Computed binding effects of sequential mutations in a 77-residue minibinder against a DJ-1/PfpI family protein

The target is a DJ-1/PfpI family protein from the Terrabacteria group, possibly one domain of a longer sequence.

Target sequence: MSLHGSKIALLIEDEYQILEGWYPLLRLQEAGADVRVIGSGTKNSYHSKEHYPMEVDAAAADVSASDFDAVVVPGGFAPDNMRLHPEMIGLVRDMNEAGKLVTAICHGGWVLVSAGVLKGEGFGSGRVVGLK

Starting binder, the first reference: MSDEEFKEKAYKMLEEALENEDLTDEQRMVAKIVYYMFTMSANENNIKMLVKIMLVMLEDHPEEFADLIEKFEEFLQ

Folding the sequences together gives this model.
Amino acid sequence: MSLHGSKIALLIEDEYQILEGWYPLLRLQEAGADVRVIGSGTKNSYHSKEHYPMEVDAAAADVSASDFDAVVVPGGFAPDNMRLHPEMIGLVRDMNEAGKLVTAICHGGWVLVSAGVLKGEGFGSGRVVGLK
Amino acid sequence: MSDEEFKEKAYKMLEEALENEDLTDEQRMVAKIVYYMFTMSANENNIKMLVKIMLVMLEDHPEEFADLIEKFEEFLQ
């Protein structure tokens, strides 16, 4: 499957789950997508729970939902850090309101809950409201 | 196949994949990521984009996910 022409935002913050950040980043880029790493604006790089750095391409405040076709939110503890930043929550909300794909991995679902995209019921069991 | 029929079948197939104790750690990681993306997405308006992303990841292990890959390819056609 080719993803050439697709623009994907990958959200990142400190304490991200290393595989949930790096696997989507590298695999989707390999398939031809333009994947941009979007941080909170506090730093130019963020470290995984294992202390491995990922450099950001832009801050959430400096991009818009119109720049992307999809947003991916990796898990770990990073979602708790992301939820402290209105610009990151706002990007997710704006993507959803624009009818664009919003998707998350593991604890990244809490960002979607904060953005009003998903209901928190069933989160943590691998089931959330919105897919039936 | 309707979107609703696809979602029901895909959900069941992904749950079965996660219960497969014969997957390697790497294959289990891929199955978990795909499962999370499928279950934690706002995709009513863009299910095709979600399916393309998941298909790209499943194709990393084509033998182990052959049935999922076939189902997702059918949906995109």
């Amino acid at each position: 499957m080719s993803l050439h022409g697709s623009k994907i935002a990958l959200l990142i913050e400190d304490e991200y789950q290393i595989l949930e950040g790096w696997y989507p980043l590298l695999r989707l880029q390999e398939a031809g997508a333009d994947v941009r790493v979007i941080g909170s604006g506090t730093k130019n790089s963020y470290h995984s729970k294992e202390h491995y750095p990922m450099e950001v391409d832009a801050a959430a405040a400096d991009v818009s939902a119109s720049d992307f076709d999809a947003v991916v939110v990796p898990g770990g503890f990073a979602p708790d850090n992301m939820r402290l930043h209105p610009e990151m929550i706002g990007l997710v909300r704006d993507m959803n309101e624009a009818g664009k794909l919003v998707t998350a991995i593991c604890h990244g679902g809490w960002v979607l809950v904060s953005a009003g995209v998903l209901k928190g019921e069933g989160f943590g069991s691998g089931r959330v409201v919105g897919l039936k | 196949m309707s979107d609703e029929e696809f979602k029901e079948k895909a959900y069941k197939m992904l749950e079965e994949a996660l219960e497969n104790e014969d997957l390697t750690d790497e294959q289990r990681m891929v199955a978990k990521i795909v499962y999370y993306m499928f279950t934690m997405s706002a995709n009513e308006n863009n299910i095709k984009m979600l399916v393309k992303i998941m298909l790209v990841m499943l194709e990393d292990h084509p033998e182990e996910f052959a049935d999922l890959i076939e189902k997702f390819e059918e949906f995109l056609q």

Every structure and every binding effect described here comes from computation; none has been measured.

1. The first candidate carries p.Glu8Asp/p.Phe38Val/p.Met40Leu. In the reference, Glu8 on helix 1 has no steady target contact, and Phe38 on helix 2 only grazes target Leu131. Met40, also on helix 2, packs against target Ala104, Cys106, Phe123 and Val128. The combination is predicted to destabilize the complex strongly, and the reference is kept. The model finds no reliable placement for this binder, so no new contacts can be read. Valine is much smaller than phenylalanine and may leave a gap, but the three mutations are not separated.

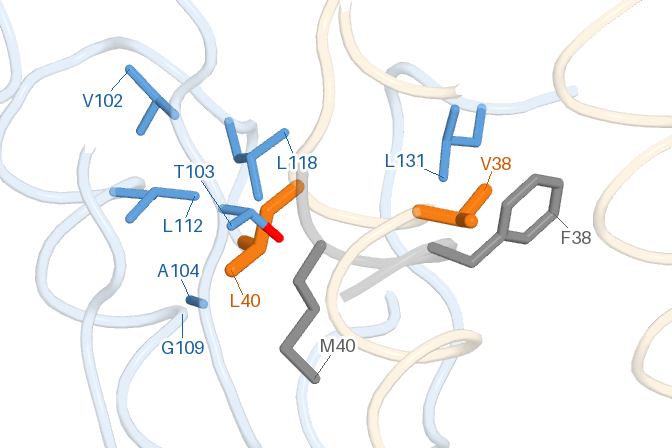
Close-up of p.Phe38Val and p.Met40Leu laid onto the reference pose, with old side chains in gray, new ones in orange and target residues Val102, Thr103, Ala104, Gly109, Leu112, Leu118 and Leu131 in blue. Here and below, any dashes link polar atoms that lie close in one sampled model; the text counts only contacts that most of the models share.

2. The next candidate combines p.Met40Ile/p.Asn45Thr/p.Lys52Leu. Met40 fills the same apolar site around target Ala104, Cys106, Phe123 and Val128. Asn45 sits in the loop between helices 2 and 3 without a steady contact, while Lys52 on helix 3 lies against target Met1. Predicted affinity decreases sharply, and the reference does not change. Here too the binding pose is lost. Isoleucine is branched and less flexible than methionine, which may hinder its fit at position 40; the loss of the lysine charge at position 52 could contribute equally.

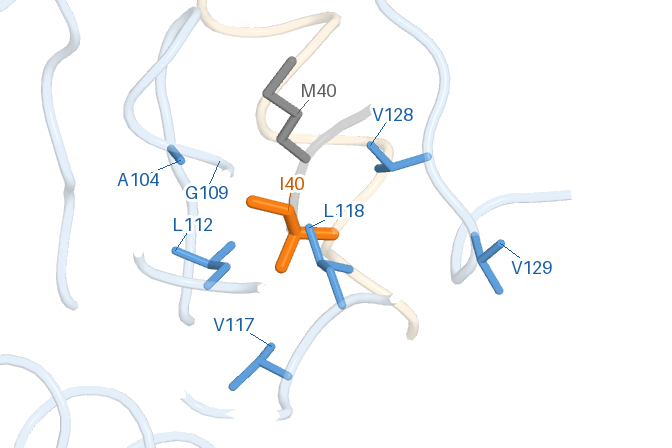
Close-up of p.Met40Ile laid onto the reference pose, with target residues Ala104, Gly109, Leu112, Val117, Leu118, Val128 and Val129.

3. Here the mutations are p.Leu55Thr/p.Glu64Val. Leu55 on helix 3 packs against target Met1, whereas Glu64, in the loop after that helix, touches nothing steadily on the target. The pair is predicted to be advantageous, and this candidate becomes the new reference. Thr55 keeps its contact with Met1, Val64 remains free of the target, and Leu76 near the binder's C-terminus now also packs on Met1. Asp60 comes close to target Glu30, a pairing of like charges that should not help. The smaller threonine may make room for Leu76, but the contacts do not show which mutation brings the gain.

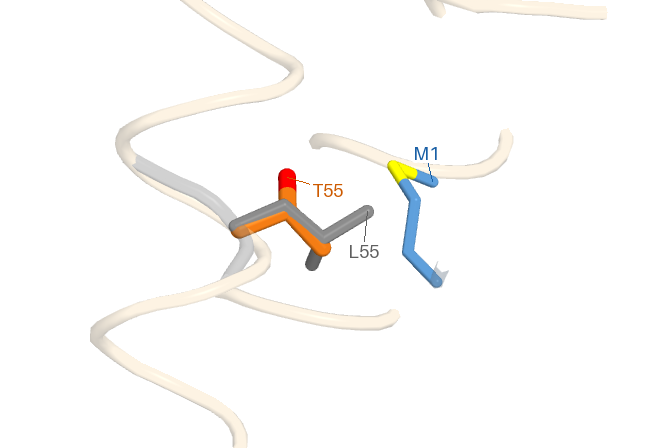
Close-up of p.Leu55Thr beside target residue Met1.

4. This candidate tests p.Ala42Leu/p.Lys52Phe. Ala42, in the loop after helix 2, pairs backbone to backbone with target Val102 and packs on target Val117. Lys52 now lies along both Met1 and Leu3 of the target. Together the mutations are predicted to be severely damaging, and the reference stands. No dependable pose emerges, so the cause has to be inferred: both new side chains are bulky and apolar, and either may be too large for its site.

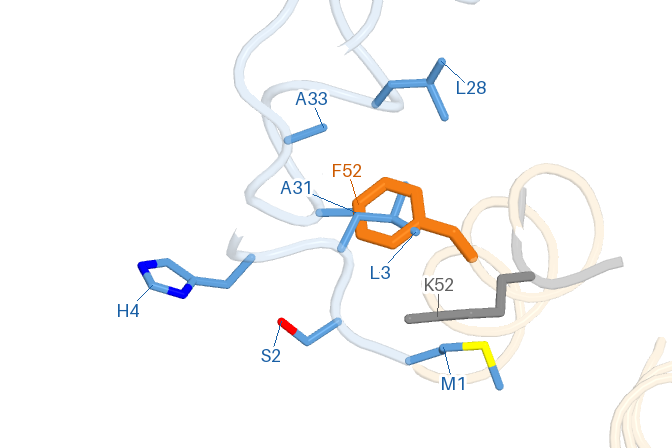
Close-up of p.Lys52Phe laid onto the reference pose, with target residues Met1, Ser2, Leu3, His4, Leu28, Ala31 and Ala33.

5. Next come p.Met37Gln/p.Met57Ile. Met37 on helix 2 packs against target Val72 and Thr103, and its backbone hydrogen-bonds to Thr103. Met57 on helix 3 packs on target Tyr23, Pro24 and Leu28, with a backbone hydrogen bond to Tyr23. The candidate is predicted to destabilize the complex by a large margin, leaving the reference in place. The Gln37 side chain gains hydrogen bonds to Thr103 and to the backbone of Ala104, but its packing is gone. Ile57 touches only Tyr23. The lost apolar contact probably outweighs the new polar bonds, though the share of each mutation is unknown.

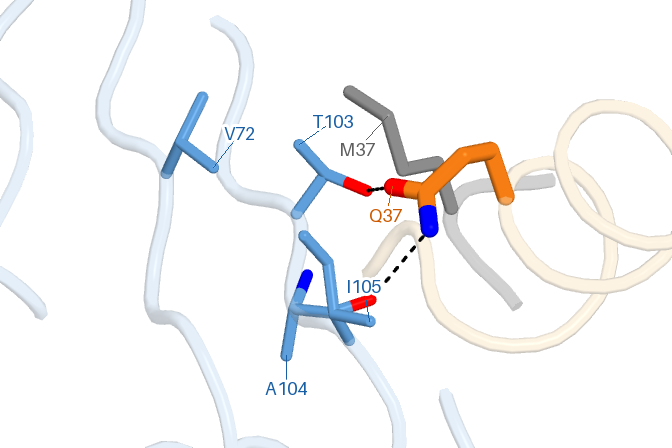
Close-up of p.Met37Gln with target residues Val72, Thr103, Ala104 and Ile105.

6. Three mutations are combined in p.Ile33Gln/p.Thr39Met/p.Asn46Gly. Ile33 on helix 2 packs against target Tyr23 and Ile105. Thr39, on the same helix, just brushes target Val128, and Asn46 in the following loop rests on target Leu101. Predicted affinity falls steeply, and the reference is retained. The modelled binder no longer docks in a trustworthy way. Glutamine is polar where isoleucine meets apolar surface, a plausible source of the loss, although the other two changes cannot be excluded.

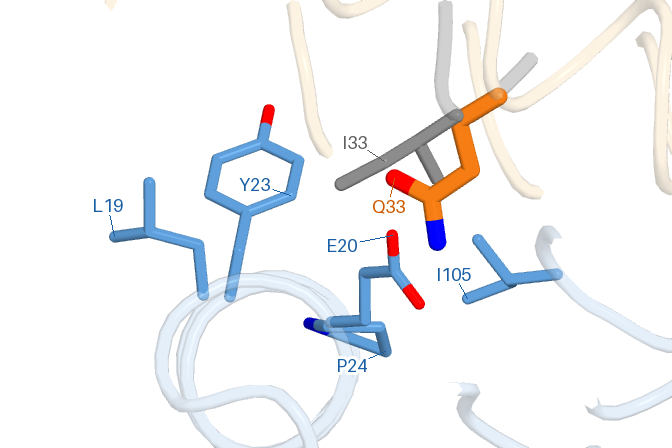
Close-up of p.Ile33Gln laid onto the reference pose, with target residues Leu19, Glu20, Tyr23, Pro24 and Ile105.

7. The mutations p.Glu19Gln/p.Asn45Thr fall at two places without steady target contacts, one on helix 1 and one in the loop between helices 2 and 3. The pair is predicted to be tolerated, with affinity essentially unchanged, and the reference carries on. Gln19 still makes no steady contact, and Thr45 only skims target Gly99. With so little contact before or after, a neutral result is what one would expect.

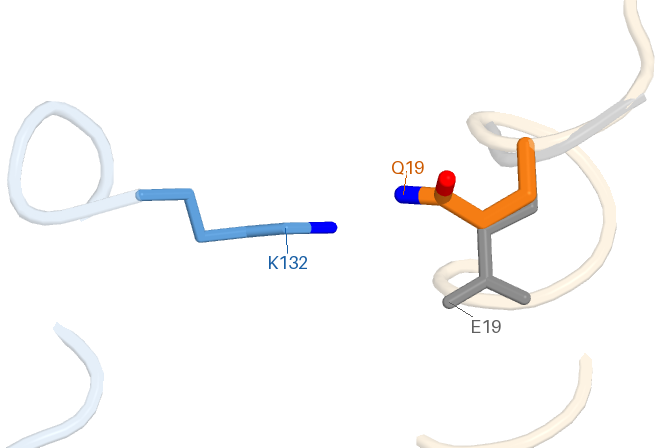
Close-up of p.Glu19Gln with target residue Lys132.

8. This candidate carries p.Tyr35Ile/p.Met40Leu, both on helix 2. The Tyr35 side chain hydrogen-bonds to the backbone of target Arg127 and packs on that residue; Met40 occupies its site against Ala104, Cys106, Phe123 and Val128. The model predicts no meaningful change, so the reference remains. Ile35 loses its steady target contacts, while Leu40 keeps all four of methionine's and adds a backbone pairing with Ala104. Leucine is apolar and close to methionine in size, which may be why it fits. Its acceptance here also makes it a less likely sole cause of the first candidate's failure.

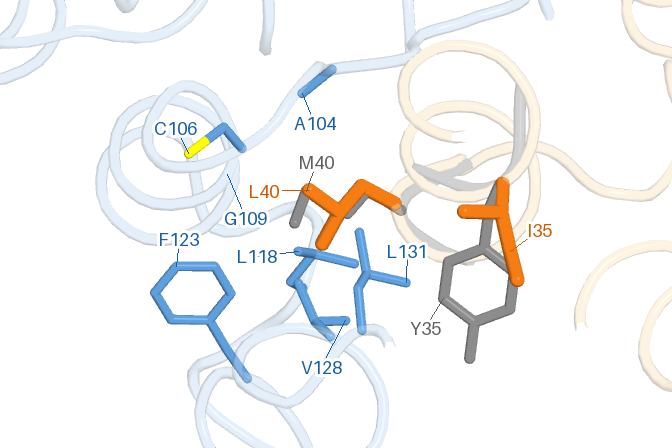
Close-up of p.Tyr35Ile and p.Met40Leu with target residues Ala104, Cys106, Gly109, Leu118, Phe123, Val128 and Leu131.

9. In p.Lys12Arg/p.Lys48Pro, one mutation lies on helix 1 and the other near the start of helix 3; neither lysine touches the target steadily. The complex is predicted to be about as stable as before, and the reference is unchanged. The new residues also stay clear of the target. Nearby, Met49 gains packing on target Ala70, while Asn43 loses its contacts with target Lys100. These shifts may offset each other, and arginine simply preserves lysine's positive charge.

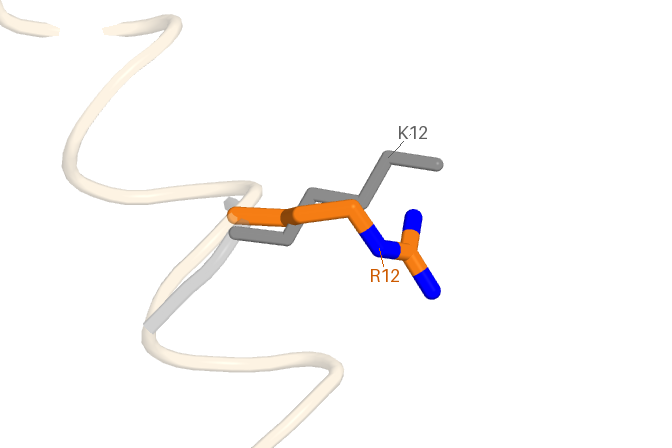
Close-up of p.Lys12Arg, where no target residue is close enough to be drawn.

10. The set p.Tyr36Lys/p.Met37Phe/p.Ser41Thr spans the end of helix 2 and the loop beyond it. Tyr36 packs on target Ile105, Cys106 and Val129, and its side chain hydrogen-bonds to the Val129 backbone. Met37 packs on Val72 and Thr103, and Ser41 lightly touches Leu101, Val102 and Thr103. The mutations are predicted to be highly damaging, and the reference holds. With no firm pose, new contacts cannot be assigned. Phenylalanine is wider and stiffer than methionine and may not fit at position 37, but nothing isolates it from the other changes.

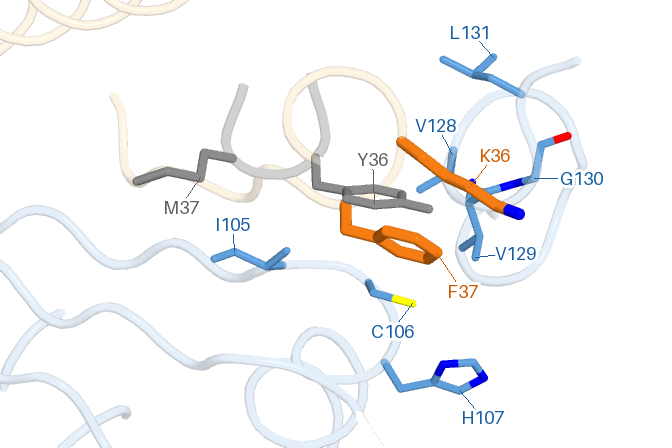
Close-up of p.Tyr36Lys and p.Met37Phe laid onto the reference pose, with target residues Ile105, Cys106, His107, Val128, Val129, Gly130 and Leu131.

11. Now the mutations are p.Val30Ile/p.Ala42Lys/p.Lys52Asp. Val30 on helix 2 packs on target Tyr23, Ala42 pairs with the Val102 backbone and packs on Val117, and Lys52 rests on Met1 and Leu3. Predicted affinity decreases, less drastically than in the worst cases, and the reference persists. Ile30 and Lys42 keep the contacts of the residues they replace. Asp52, however, barely reaches Met1 and Leu3, and Leu76 drops its packing on Met1. Aspartate is shorter than lysine and opposite in charge, so position 52 is the likeliest weak point, though not a proven one.

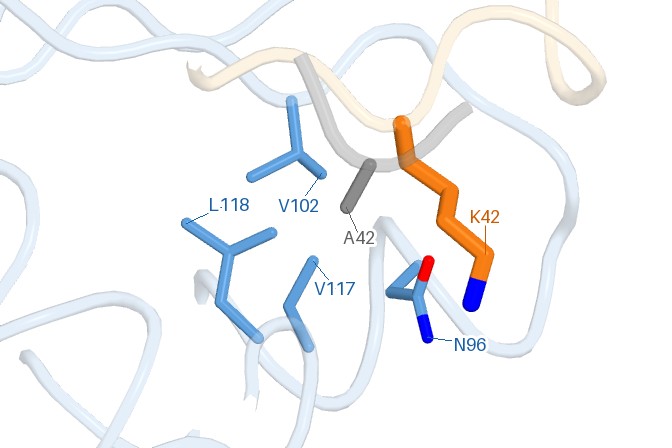
Close-up of p.Ala42Lys with target residues Asn96, Val102, Val117 and Leu118.

12. The candidate p.Glu19Leu/p.Met57Ser pairs a helix 1 site that has no steady target contact with Met57, which packs on target Tyr23, Pro24 and Leu28. It is predicted to destabilize the complex strongly, and the reference is not replaced. Leu19 still makes no steady contact. Ser57 retains the backbone hydrogen bond to Tyr23 and some packing there, but loses Pro24 and Leu28. Serine is small and polar, so it probably cannot replace methionine's apolar contact.

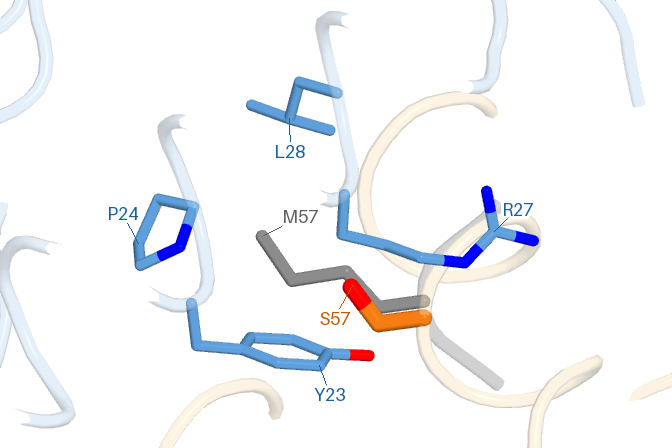
Close-up of p.Met57Ser with target residues Tyr23, Pro24, Arg27 and Leu28.

13. This candidate has p.Tyr36Phe/p.Lys52Val/p.Val56Leu. Tyr36 packs on Ile105, Cys106 and Val129 and bonds to the Val129 backbone. Lys52 covers Met1 and Leu3, and Val56 on helix 3 packs on Met1, Leu3, Arg27 and Ala31 of the target. The combination is predicted to be very damaging, so the reference endures. The whole binder shifts. Phe36 loses Val129 and the hydrogen bond, Val52 loses Leu3, and Leu56 loses its packing on Arg27 and Ala31. Phenylalanine has no polar group to restore that bond, one likely cost among several.

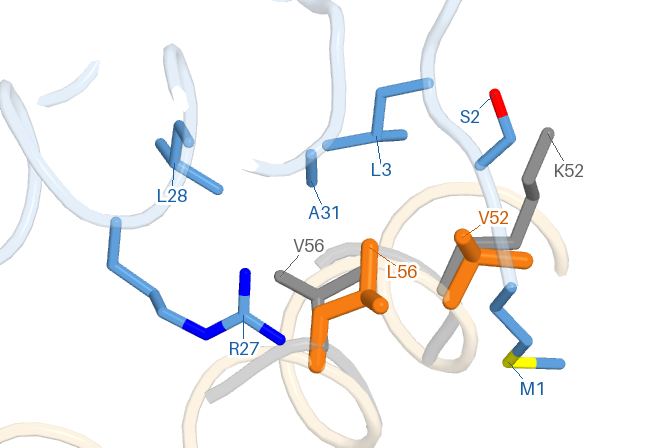
Close-up of p.Lys52Val and p.Val56Leu with target residues Met1, Ser2, Leu3, Arg27, Leu28 and Ala31.

14. Two helix 2 residues change in p.Ile33Leu/p.Tyr35Ile. Ile33 packs on target Tyr23 and Ile105, and the Tyr35 side chain bonds to the backbone of Arg127. The pair is predicted to destabilize the complex, and the reference stays. Leu33 keeps both contacts and adds target Glu20, while Ile35 loses its own. Met37 and Met40 both move onto Ile105, and Met37 leaves Thr103. The contacts do not clearly explain the loss. Since p.Tyr35Ile is tolerated beside p.Met40Leu, suspicion falls on leucine at position 33.

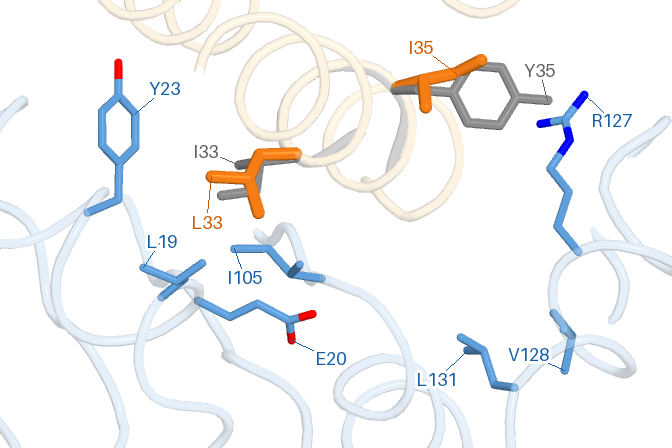
Close-up of p.Ile33Leu and p.Tyr35Ile with target residues Leu19, Glu20, Tyr23, Ile105, Arg127, Val128 and Leu131.

15. The mutations p.Tyr36Asp/p.Asn45Lys/p.Asn46Gly affect helix 2 and the loop after it. Tyr36 contacts Ile105, Cys106 and Val129 as before, Asn45 has no steady contact, and Asn46 packs on target Leu101. Predicted affinity increases, and this candidate becomes the new reference. The Asp36 side chain hydrogen-bonds to the Cys106 backbone and packs on Ile105. Lys45 packs on Gly99, Gly46 only brushes Gly99 and Leu101, and Asn43 gains a hydrogen bond to target Asn96. Aspartate is small and polar, which may suit exposed backbone at this site, but the gain belongs to the three mutations jointly.

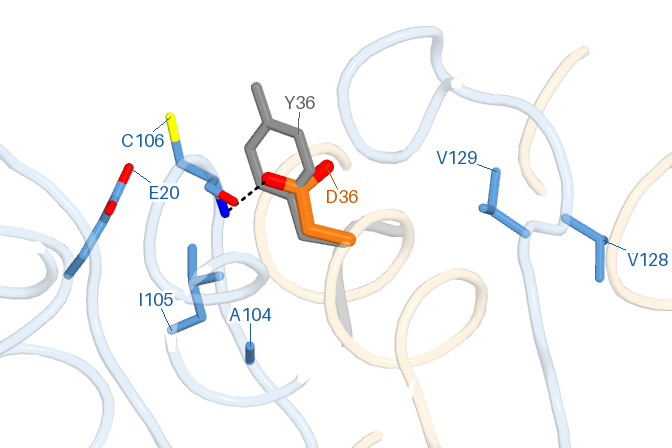
Close-up of p.Tyr36Asp with target residues Glu20, Ala104, Ile105, Cys106, Val128 and Val129.

16. Next is p.Tyr11Glu/p.Met29Leu. Tyr11 on helix 1 has no steady contact in the reference, and Met29 on helix 2 packs on target Leu19 and Tyr23. The mutations are predicted to be neutral overall, and the reference is kept. Glu11 forms a salt bridge with target Arg127, as their opposite charges allow, while Leu29 keeps Leu19 but loses Tyr23. The gain and the loss may cancel.

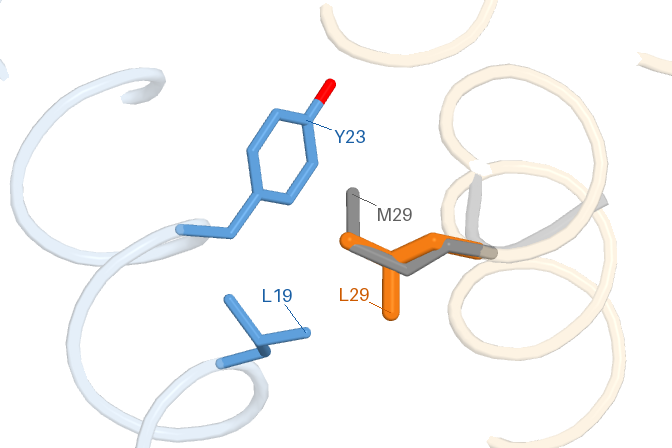
Close-up of p.Met29Leu with target residues Leu19 and Tyr23.

17. This candidate carries p.Asp36Phe/p.Gly46Ser/p.Ile53Ser. Asp36 bonds to the Cys106 backbone and packs on Ile105, Gly46 brushes Gly99 and Leu101, and Ile53 on helix 3 packs on target Ile8 and Leu28. The set is predicted to be profoundly damaging, and the reference is unaltered. The model cannot place this binder confidently. Phenylalanine cannot make the aspartate's hydrogen bond, and serine offers little apolar surface in place of isoleucine; either could account for the loss.

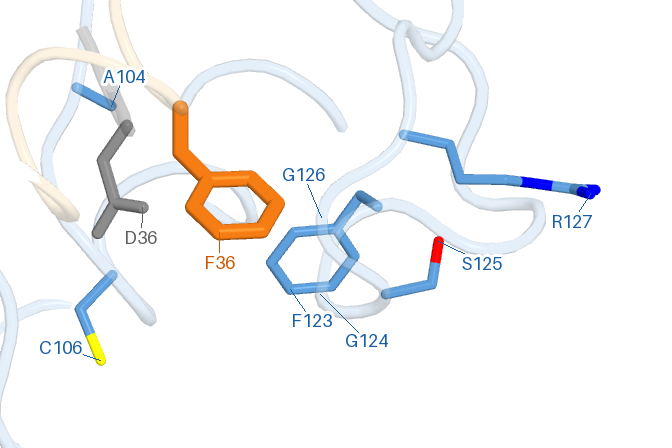
Close-up of p.Asp36Phe laid onto the reference pose, with target residues Ala104, Cys106, Phe123, Gly124, Ser125, Gly126 and Arg127.

The best design overall is candidate 15, which differs from the start by p.Tyr36Asp/p.Asn45Lys/p.Asn46Gly/p.Leu55Thr/p.Glu64Val. It is predicted to bind better than the starting design, with a confidently modelled interface.

Final binder: MSDEEFKEKAYKMLEEALENEDLTDEQRMVAKIVYDMFTMSANEKGIKMLVKIMTVMLEDHPEVFADLIEKFEEFLQ

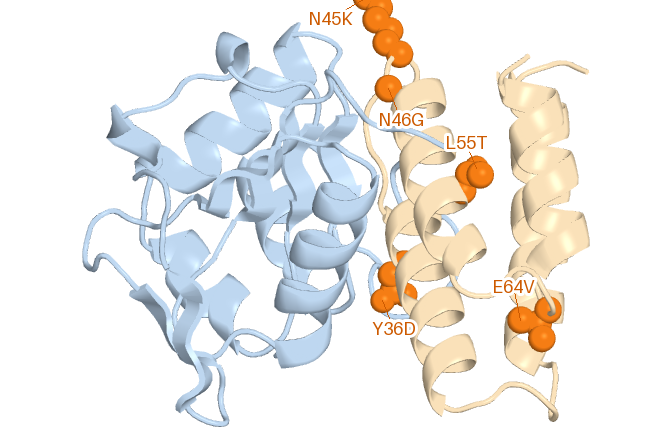
The whole final complex, with the target in pale blue, the binder in pale orange and the side chains that differ from the start shown as orange spheres.

What this target wants from a binder

The predictions favor an apolar core carried by two binder helices. On helix 2, Ile33, Met37 and Met40 cover target Tyr23, Val72 and the stretch from Thr103 to Cys106. On helix 3, Met49, Leu50, Ile53, Val56 and Met57 cover Ile8, Leu28, Leu101 and neighboring residues. Polar replacements at 33, 37, 53 and 57 all occur in candidates that lose heavily, so they are best avoided, although each arrives with other mutations. Shape seems to matter too: leucine is tolerated at 40, whereas candidates with isoleucine at 40 or 57, or leucine at 33 or 56, do worse. Met49 and Leu50 are never varied.

Position 36 favors a small side chain that can hydrogen-bond to the target backbone. Aspartate appears in the best design, while both candidates with phenylalanine and the one with lysine fare much worse. Position 52 is best left as lysine, since leucine, phenylalanine, valine and aspartate all appear in losing combinations. Ala42 is also safer unchanged, as leucine and lysine there both accompany losses.

The edges look more forgiving. Threonine at 55, lysine at 45 and glycine at 46 are compatible with improved predictions, though glycine also occurs in one failed combination. Positions 11, 12 and 48 accept the single replacement tried at each, and Tyr35 can become isoleucine in one pairing without a predicted penalty. Because mutations are nearly always tested together, these preferences are guides for the next design, not isolated effects.